Designing a minibinder against a Clostridium TPP-binding domain

The target, the N-terminal TPP-binding domain of a thiamine pyrophosphate enzyme from Clostridium sp.: MTSHQFISELMIHADWFSGIPDSVFKKILPKLDPFYPASRENHAIAMGFGASLSKKKPAILIQNSGLGLSLDALFGLNQLYEVGVLLIISNRGELEWEEIQHKSWGKRTMDLLNLCNITTFDLNELGSCAIEKAAKSAFNDQKISAIIVHRGNVDE

The starting binder, 65 residues long: SYPGLSKEEQKRVELDIIMINYVNGIGGIYAFAPVTGDVTPKELADALDDLDKRMEKAVNEVLAR

Structure prediction before any mutation:
Amino acid sequence: MTSHQFISELMIHADWFSGIPDSVFKKILPKLDPFYPASRENHAIAMGFGASLSKKKPAILIQNSGLGLSLDALFGLNQLYEVGVLLIISNRGELEWEEIQHKSWGKRTMDLLNLCNITTFDLNELGSCAIEKAAKSAFNDQKISAIIVHRGNVDE
Amino acid sequence: SYPGLSKEEQKRVELDIIMINYVNGIGGIYAFAPVTGDVTPKELADALDDLDKRMEKAVNEVLAR
Repeated sequence: MTSHQFISELMIHADWFSGIPDSVFKKILPKLDPFYPASRENHAIAMGFGASLSKKKPAILIQNSGLGLSLDALFGLNQLYEVGVLLIISNRGELEWEEIQHKSWGKRTMDLLNLCNITTFDLNELGSCAIEKAAKSAFNDQKISAIIVHRGNVDE
Repeated sequence: SYPGLSKEEQKRVELDIIMINYVNGIGGIYAFAPVTGDVTPKELADALDDLDKRMEKAVNEVLAR
């Protein structure tokens, strides 16, 4: 899908954006205005928690390898206090030639999310329907929900 | 659960976890507000009150067990 299509659908549902910049998001990030970058994933998630309590609808953009820093905040804040959040997760490490650190994550991201009871909506499978479904789960049902974005899913 | 702890000791640990994450939630609200820039004093107060209610619910659930 195009970056304009992705942003247009996303901004119907979400109105506050933070995260860690990643190359998978390179066509998205310049069009998110405002985007509040964080130095660490747990900080972005904590700010998003505050945004939700302030009646914003936060979307948090992270790389799949950033789930390690994310889970403590997601469980301690969003799950503990029953506050939803929309995650936009770049699924890195899918290519045979990637660094060994990324390869470890490329095969395990979905298993980890499933073990954590984080509902996922994959752009490869659902296209733009992934955005609407994930946002409704996050903001209507107050769940931790994730859109999975693969390299090449969002172009010009 | 924590094998080797009494029921009261287990409740104390769970309450400590709730309070640690309550402090982190306060931090999230106060980090969110200045970077966003359009948060009114009423909106900030309402967010803090909402967190207090969620914390009370979590505490009451521990104490009811």

The site on the target includes a largely nonpolar helical stretch with Met47, Phe49, Gly50, Ala51 and Leu53, flanked by Trp16, Tyr36, Lys55 and Lys56. A neighboring patch holds Asp72, Gly76, Leu77, Leu80, Tyr81, Glu82 and Val83. The binder meets this surface with two helices.

Nothing here is measured in a laboratory: every structure and every binding outcome is a computed prediction. Each step makes several swaps in the baseline, meaning the best design so far.

The first step puts arginine in place of Ile20, tyrosine in place of Asn21 and glutamate in place of Asn24, all in the binder's first helix. Asn21 rests on the target's Gly76 and Leu80, Asn24 grazes its Leu77, and Ile20 has no lasting contact. Do these swaps compromise recognition of the target?

Result: No, predicted recognition improves, and all three swaps enter the baseline. Tyr21 keeps the old contacts and reaches the target's Asp72, lying against it and forming a hydrogen bond. Arg20 and Glu24 add no contacts, so the longer, hydroxyl-tipped side chain at 21 is the likeliest cause.

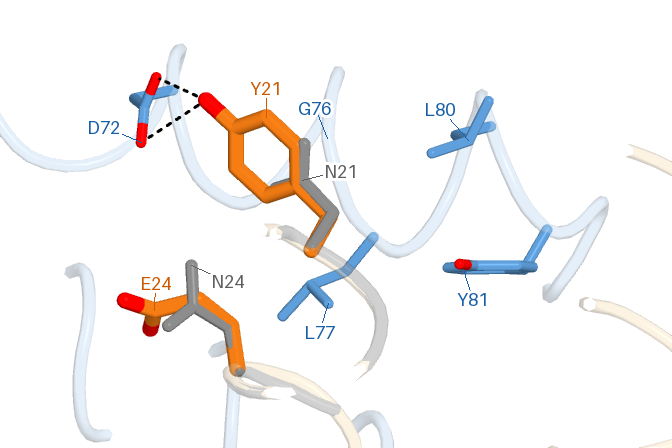
Tyrosine in place of Asn21 and glutamate in place of Asn24 near the target's Asp72, Leu77 and Leu80, with old side chains gray, new ones orange and target residues blue. In every panel, a dashed line is a polar contact in that particular model; only those that persist from model to model count as bonds in the text.

Next come glycine in place of Ile29, asparagine in place of Ala31 and glutamate in place of Val35. Ile29 touches the target's Leu53, Ala31 its Met47, and Val35 its Tyr36 and Met47. Would this variant be preferred over the baseline?

Result: No, the baseline is predicted to bind far better, and the variant cannot be placed reliably on the target. Removing one nonpolar side chain and making two others polar probably spoils the fit to this oily surface.

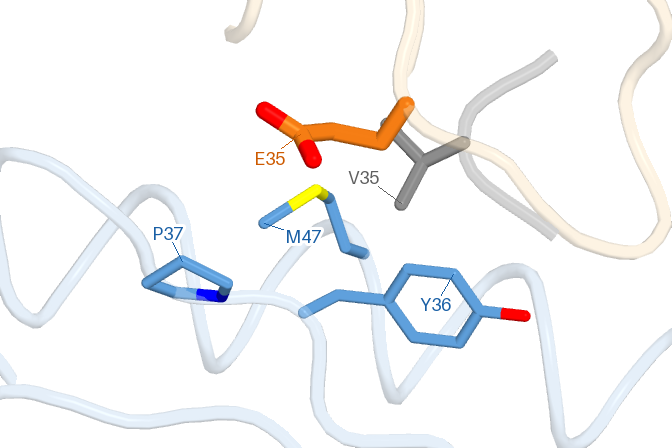
Glutamate in place of Val35, beside the target's Tyr36, Pro37 and Met47.

Now take arginine in place of Tyr30, tyrosine in place of Phe32 and arginine in place of Glu61. Phe32 nestles among the target's Trp16, Met47, Gly50, Ala51, Ser54 and Lys56, while the other two make no steady contact. Would this help or hurt the interaction?

Result: Neither, really, in the prediction, so the baseline stays. Tyr32 occupies the same pocket, and Arg61 forms a salt bridge with the target's Glu82. An added charge pair need not bring a net gain, perhaps because water competes for it.

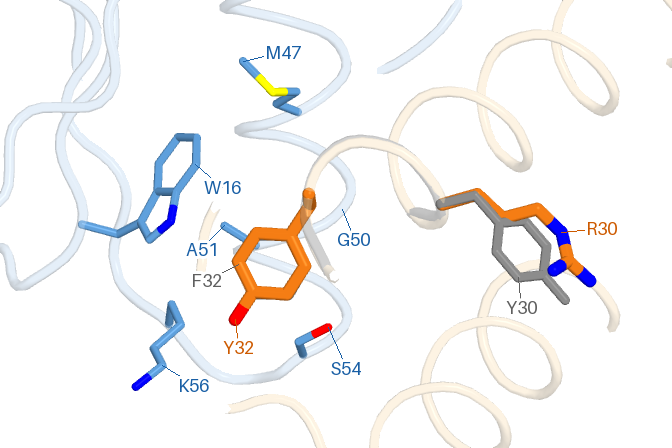
Tyrosine in place of Phe32 and arginine in place of Tyr30, with the target's Trp16, Met47 and Lys56.

Tyr21 bonds to the target's Asp72, and the binder's Thr36 bonds to the target's Trp16. Do methionine in place of Tyr21 and glycine in place of Thr36 compromise recognition?

Result: Yes, modelled recognition falls sharply. Met21 lies against the target's Gly76, Leu77 and Leu80 but misses Asp72, and Gly36 only skims Trp16 and Lys56. The binder's Val35 gains backbone hydrogen bonds to the target's Trp16 and Tyr36, which apparently cannot make up for the lost ones.

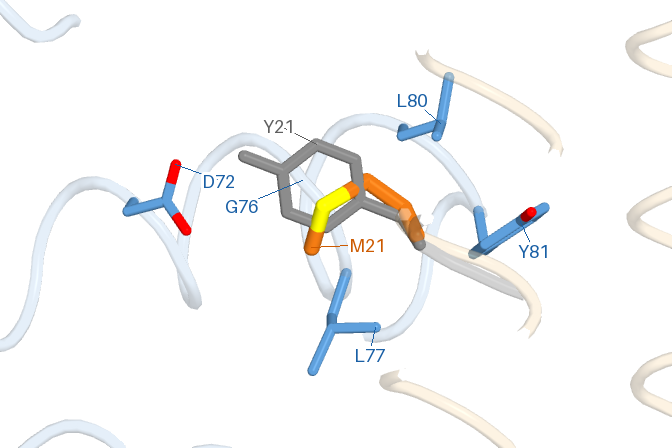
Methionine in place of Tyr21, near the target's Asp72, Gly76, Leu77 and Leu80.

Consider tyrosine in place of Phe32, in the pocket by the target's Trp16 and Met47, with alanine in place of Pro34, which has no steady contact. Would this variant be preferred for engaging the target?

Result: Yes, it is predicted to bind better, and both swaps join the baseline. Tyr32 keeps the same neighbors, Ala34 gains none, and the binder's Asp50 acquires a salt bridge with the target's Lys55. Alanine suits a helix better than proline and may let the binder settle, though the two swaps are not separated.

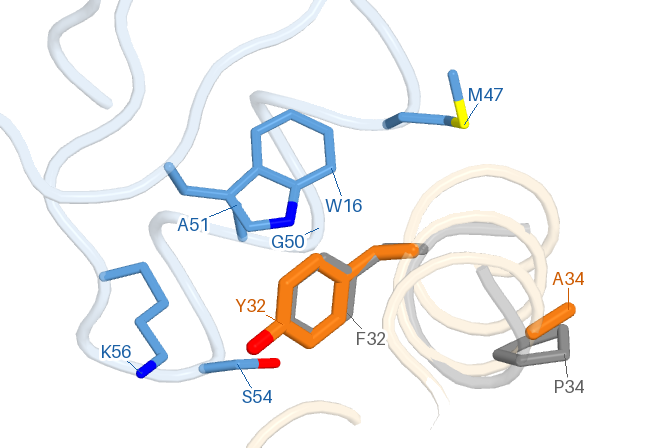
Tyrosine in place of Phe32 and alanine in place of Pro34, with the target's Trp16, Met47, Ser54 and Lys56.

The next step has leucine in place of Glu24, glutamate in place of Ala47 and glycine in place of Arg54. Glu24 brushes the target's Leu77, and Ala47 touches its Leu53. Arg54, in the second helix, stretches across the target's Leu53, Tyr81 and Val83 and hydrogen-bonds to the backbone of Tyr81 and Glu82. Would these swaps help or hurt?

Result: They hurt badly in the model, which finds no dependable binding position. Glycine offers neither arginine's long nonpolar stem nor its bonding tip, and a charge beside the target's Leu53 may add to the damage.

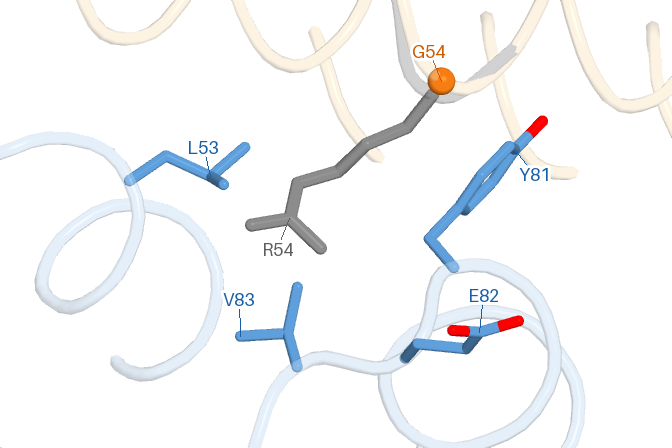
Glycine in place of Arg54, overlaid on the baseline pose beside the target's Leu53, Tyr81, Glu82 and Val83.

The binder's Gly28 lies lightly against the target's Ala46, Met47 and Gly50. Does arginine in place of Gly28, with phenylalanine in place of the Asp72-bonded Tyr21, compromise recognition?

Result: Yes, computed recognition is much poorer. Phe21 covers the old patch plus the target's Leu77, but has no hydroxyl for Asp72. Arg28 bonds to the target's His43 and leans on Ala46, while the binder's Ile29 leaves Gly50 and its Ala31 and Tyr32 leave Met47. The bulky arginine may wedge the helix away.

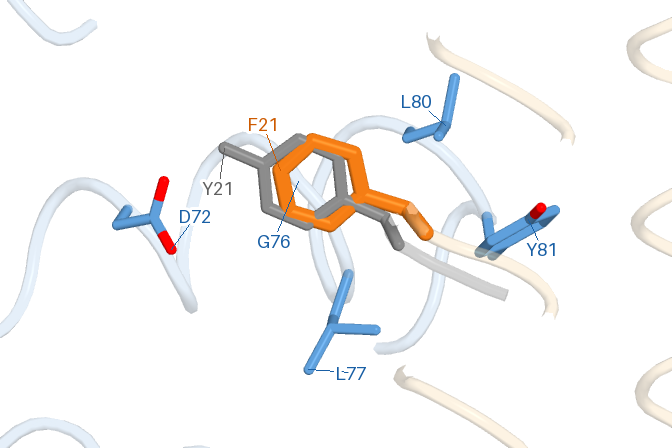
Phenylalanine in place of Tyr21, near the target's Asp72, Gly76, Leu77 and Leu80.

Tyr32 fills the pocket by the target's Trp16, and Arg54 holds the backbone at its Tyr81 and Glu82. Would a variant with lysine in place of Tyr32 and glutamine in place of Arg54 be preferred?

Result: No, the baseline is expected to bind far better, and no trustworthy complex emerges. Lysine would bring positive charge into a mostly nonpolar pocket beside the target's Lys56, and glutamine lacks arginine's reach. Either could be responsible.

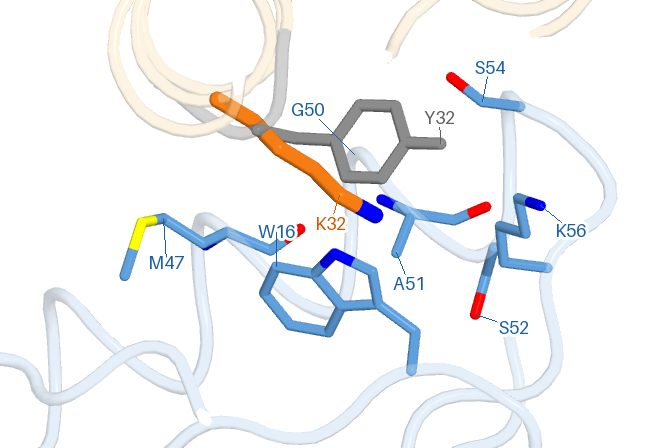
Lysine in place of Tyr32, overlaid on the baseline pose among the target's Trp16, Met47 and Lys56.

Now try serine in place of Thr36, histidine in place of Asp50 and alanine in place of Leu51. Thr36 bonds to the target's Trp16, Asp50 touches its Leu53 and pairs with Lys55, and Leu51 sits against its Phe49, Leu53 and Tyr81. Help or hurt?

Result: Hurt, by a wide predicted margin. Ser36 keeps its bond, and His50 trades the salt bridge for a hydrogen bond to the backbone of the target's Leu53. Ala51 scarcely reaches that leucine, and the binder's Tyr21 slips off Leu80. A gap in the nonpolar core and the lost charge pair are both plausible causes.

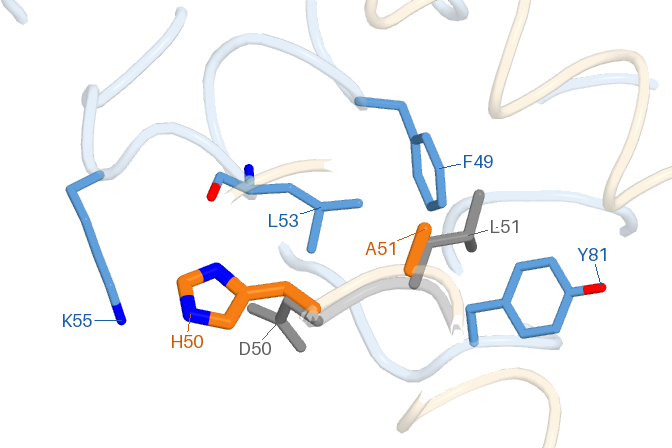
Histidine in place of Asp50 and alanine in place of Leu51, beside the target's Phe49, Leu53, Lys55 and Tyr81.

Tyr32 sits in its pocket, Arg54 spans the target's Leu53, Tyr81 and Val83, and Met55 just reaches that same Tyr81. Do isoleucine in place of Tyr32, serine in place of Arg54 and leucine in place of Met55 compromise recognition?

Result: Yes, severely, according to the prediction, which leaves the binder's position uncertain. Isoleucine is nonpolar but lacks a broad ring, and serine is probably too short to do arginine's job.

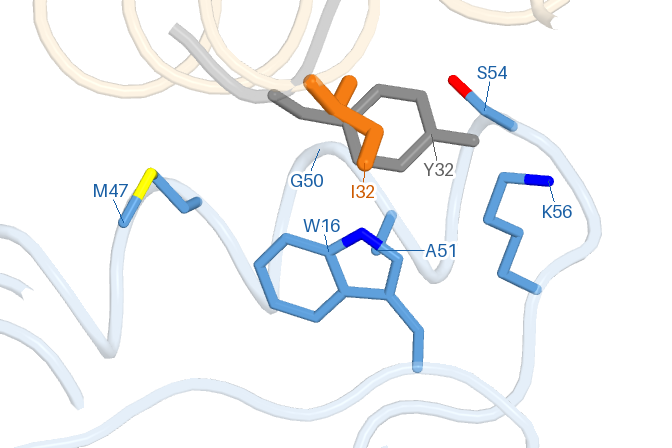
Isoleucine in place of Tyr32, with the target's Trp16, Met47, Gly50 and Ala51.

Tyr21 bonds to the target's Asp72, and Lys57 forms a salt bridge with its Glu82. Would glutamine in place of Tyr21 and glutamate in place of Lys57 be preferred?

Result: No, the baseline is predicted to bind better. Gln21 touches the target's Gly76 and Leu80 but not Asp72, and Glu57 finds no lasting partner. Losing the hold on both acidic residues likely explains the decline.

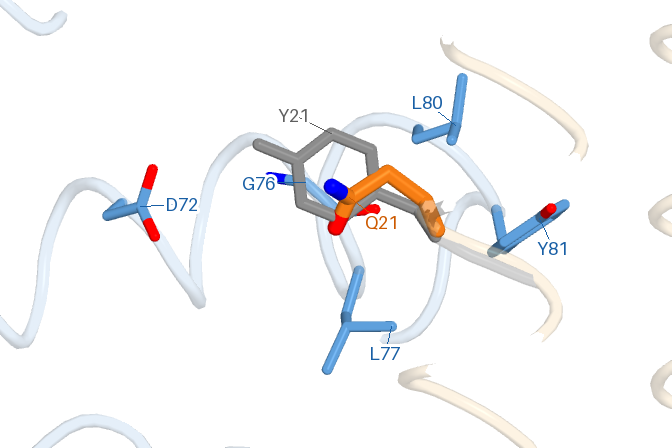
Glutamine in place of Tyr21, near the target's Asp72, Gly76 and Leu80.

Another step puts asparagine in place of Tyr21, serine in place of Ala31 and alanine in place of Val35. Tyr21 reaches the target's Asp72, Ala31 and Val35 both meet its Met47, and Val35 also meets its Tyr36. Would this help or hurt?

Result: It hurts the modelled interaction. Asn21 falls short of Asp72, and Ala35 keeps only Tyr36, although Ser31 still touches Met47. The binder's Asp50 also loses the target's Leu53 and Lys55, suggesting a looser fit overall.

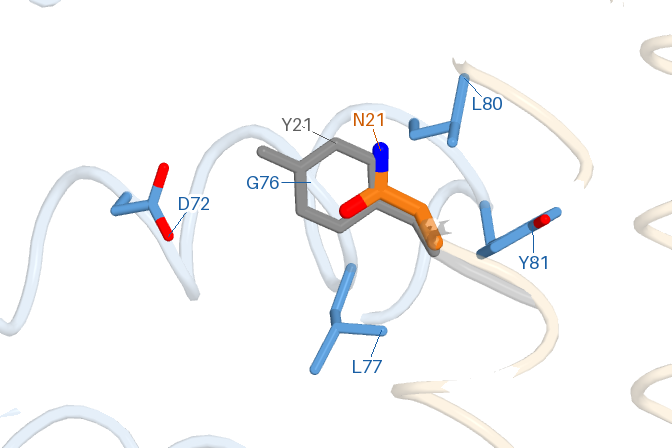
Asparagine in place of Tyr21, beside the target's Asp72, Gly76 and Leu80.

Take phenylalanine in place of Tyr32, in the target's Trp16 pocket, and tyrosine in place of Arg54, which bonds to the target's backbone at Tyr81 and Glu82. Is recognition compromised?

Result: Yes, predicted recognition drops steeply. Phe32 keeps every pocket contact. Tyr54 still covers the target's Leu53, Tyr81 and Val83 but forms no backbone bonds, while the binder's Asp50 loses Leu53 and its Leu51 loses Tyr81. Since phenylalanine serves at 32 in earlier baselines, suspicion falls mainly on position 54.

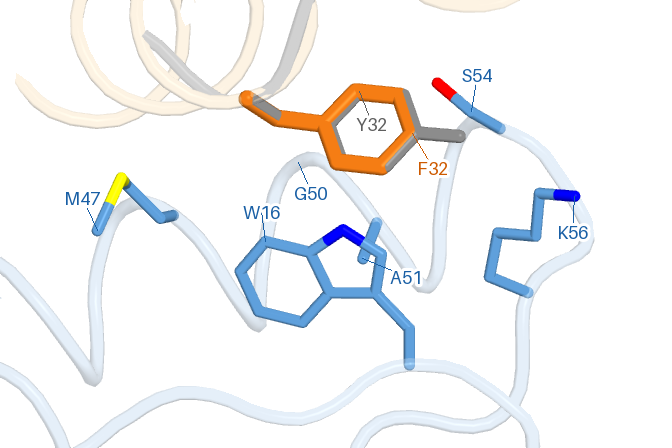
Phenylalanine in place of Tyr32, among the target's Trp16, Met47, Ser54 and Lys56.

Tyr2 lies in a binder loop with no steady contact, Tyr21 bonds to the target's Asp72, and Val35 touches its Tyr36 and Met47. Would tryptophan in place of Tyr2, asparagine in place of Tyr21 and alanine in place of Val35 be preferred?

Result: No, the baseline has the better computed binding. Trp2 gains nothing, Asn21 misses Asp72, and Ala35 misses Met47. The binder's Ile29 and Asp50 also lose the target's Gly50 and Leu53, respectively. The shorter side chains probably leave the surface underfilled.

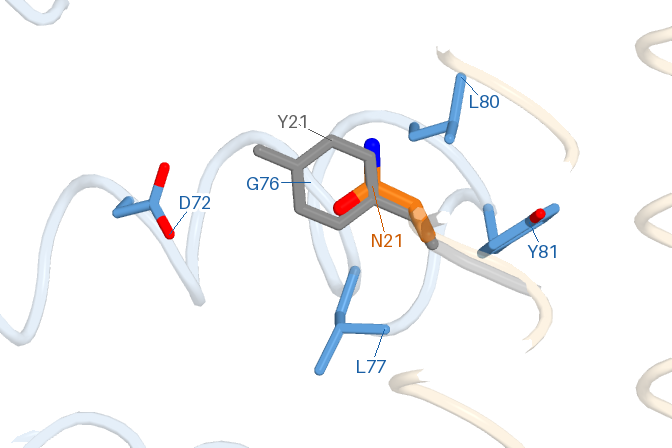
Asparagine in place of Tyr21, with the target's Asp72, Leu80 and Tyr81.

Glu24 and Gly25 both skim the target's Leu77, Gly25 also skims its Phe49, and Tyr32 occupies the pocket. Would methionine in place of Glu24, aspartate in place of Gly25 and glycine in place of Tyr32 help or hurt?

Result: They are predicted to hurt greatly, and no convincing arrangement is found. Glycine would empty the pocket, and aspartate would push a charge toward nonpolar neighbors, so either might undo the fit.

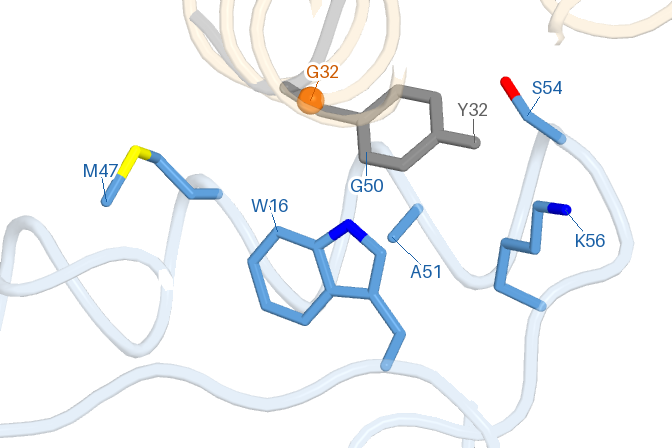
Glycine in place of Tyr32, by the target's Trp16, Met47, Gly50 and Ala51.

Ile18 makes a backbone hydrogen bond to the target's Tyr81, Thr36 bonds to its Trp16, and Leu51 meets its Phe49, Leu53 and Tyr81. Do valine in place of Ile18, phenylalanine in place of Thr36 and phenylalanine in place of Leu51 compromise recognition?

Result: Yes, modelled recognition is far weaker. Val18 and Phe51 retain the old contacts, but Phe36 gives up the Trp16 bond and rests on the target's Lys56. The binder's Tyr21, Tyr32 and Asp50 lose Leu80, Met47 and Leu53, respectively, as though the added rings prop the surfaces apart.

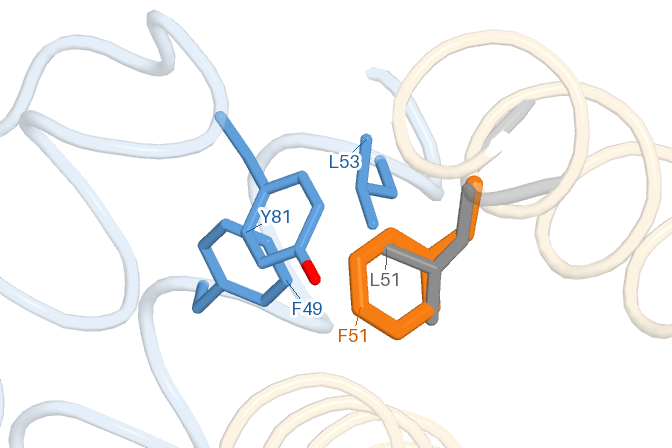
Phenylalanine in place of Leu51, against the target's Phe49, Leu53 and Tyr81.

Tyr21 contacts the target's Asp72, Gly76 and Leu80, whereas Arg65, at the binder's tip, has no steady contact. Would asparagine in place of Tyr21 and glutamine in place of Arg65 be preferred?

Result: No, the baseline is expected to bind better. Asn21 loses Asp72, and the binder's Asp50 comes off the target's Leu53. Gln65 makes no lasting contact either, so this is the clearest suggestion that tyrosine at 21 matters in itself.

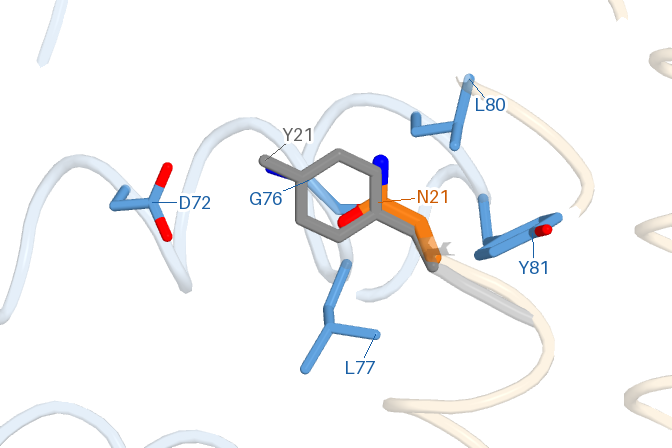
Asparagine in place of Tyr21, near the target's Asp72, Gly76 and Leu77.

The best design overall comes from the fifth step and carries Arg20, Tyr21, Glu24, Tyr32 and Ala34. It is predicted to bind far better than the starting binder, with a confidently modelled interface.

Its sequence: SYPGLSKEEQKRVELDIIMRYYVEGIGGIYAYAAVTGDVTPKELADALDDLDKRMEKAVNEVLAR

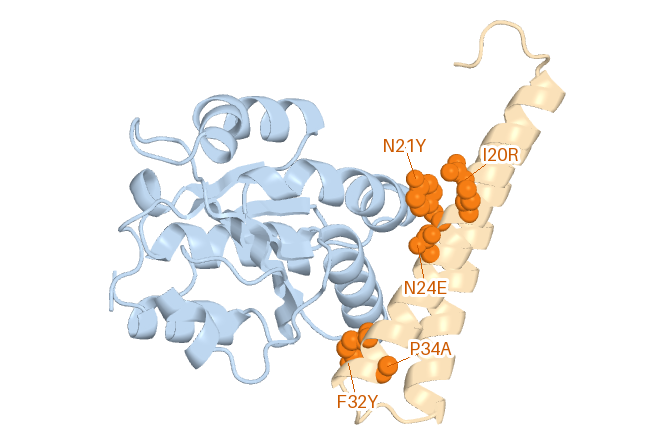
The whole final complex, with the target pale blue, the binder pale orange and the side chains that differ from the start as orange spheres.

On the binder's first helix, the predictions favor tyrosine at 21, long enough to lie over the target's Gly76 and Leu80 and still bond to Asp72. They favor an aromatic ring at 32 for the pocket by Trp16 and Met47, nonpolar side chains at 29, 31 and 35, and a small hydroxyl side chain at 36 for Trp16. Binder residues 18 and 22 add backbone hydrogen bonds to the target's Tyr81.

On the second helix, they favor leucine at 51 against the target's Phe49, Leu53 and Tyr81, and arginine at 54 to reach the backbone of Tyr81 and Glu82. Aspartate at 50 and lysine at 57 complement the target's Lys55 and Glu82.

Because the swaps come in groups, individual blame remains an inference. Still, the predictions weigh against charges facing the nonpolar surface, larger residues at the binder's Gly25 and Gly28, and replacements at 21, 36 or 54 that give up the hydrogen bonds those positions supply.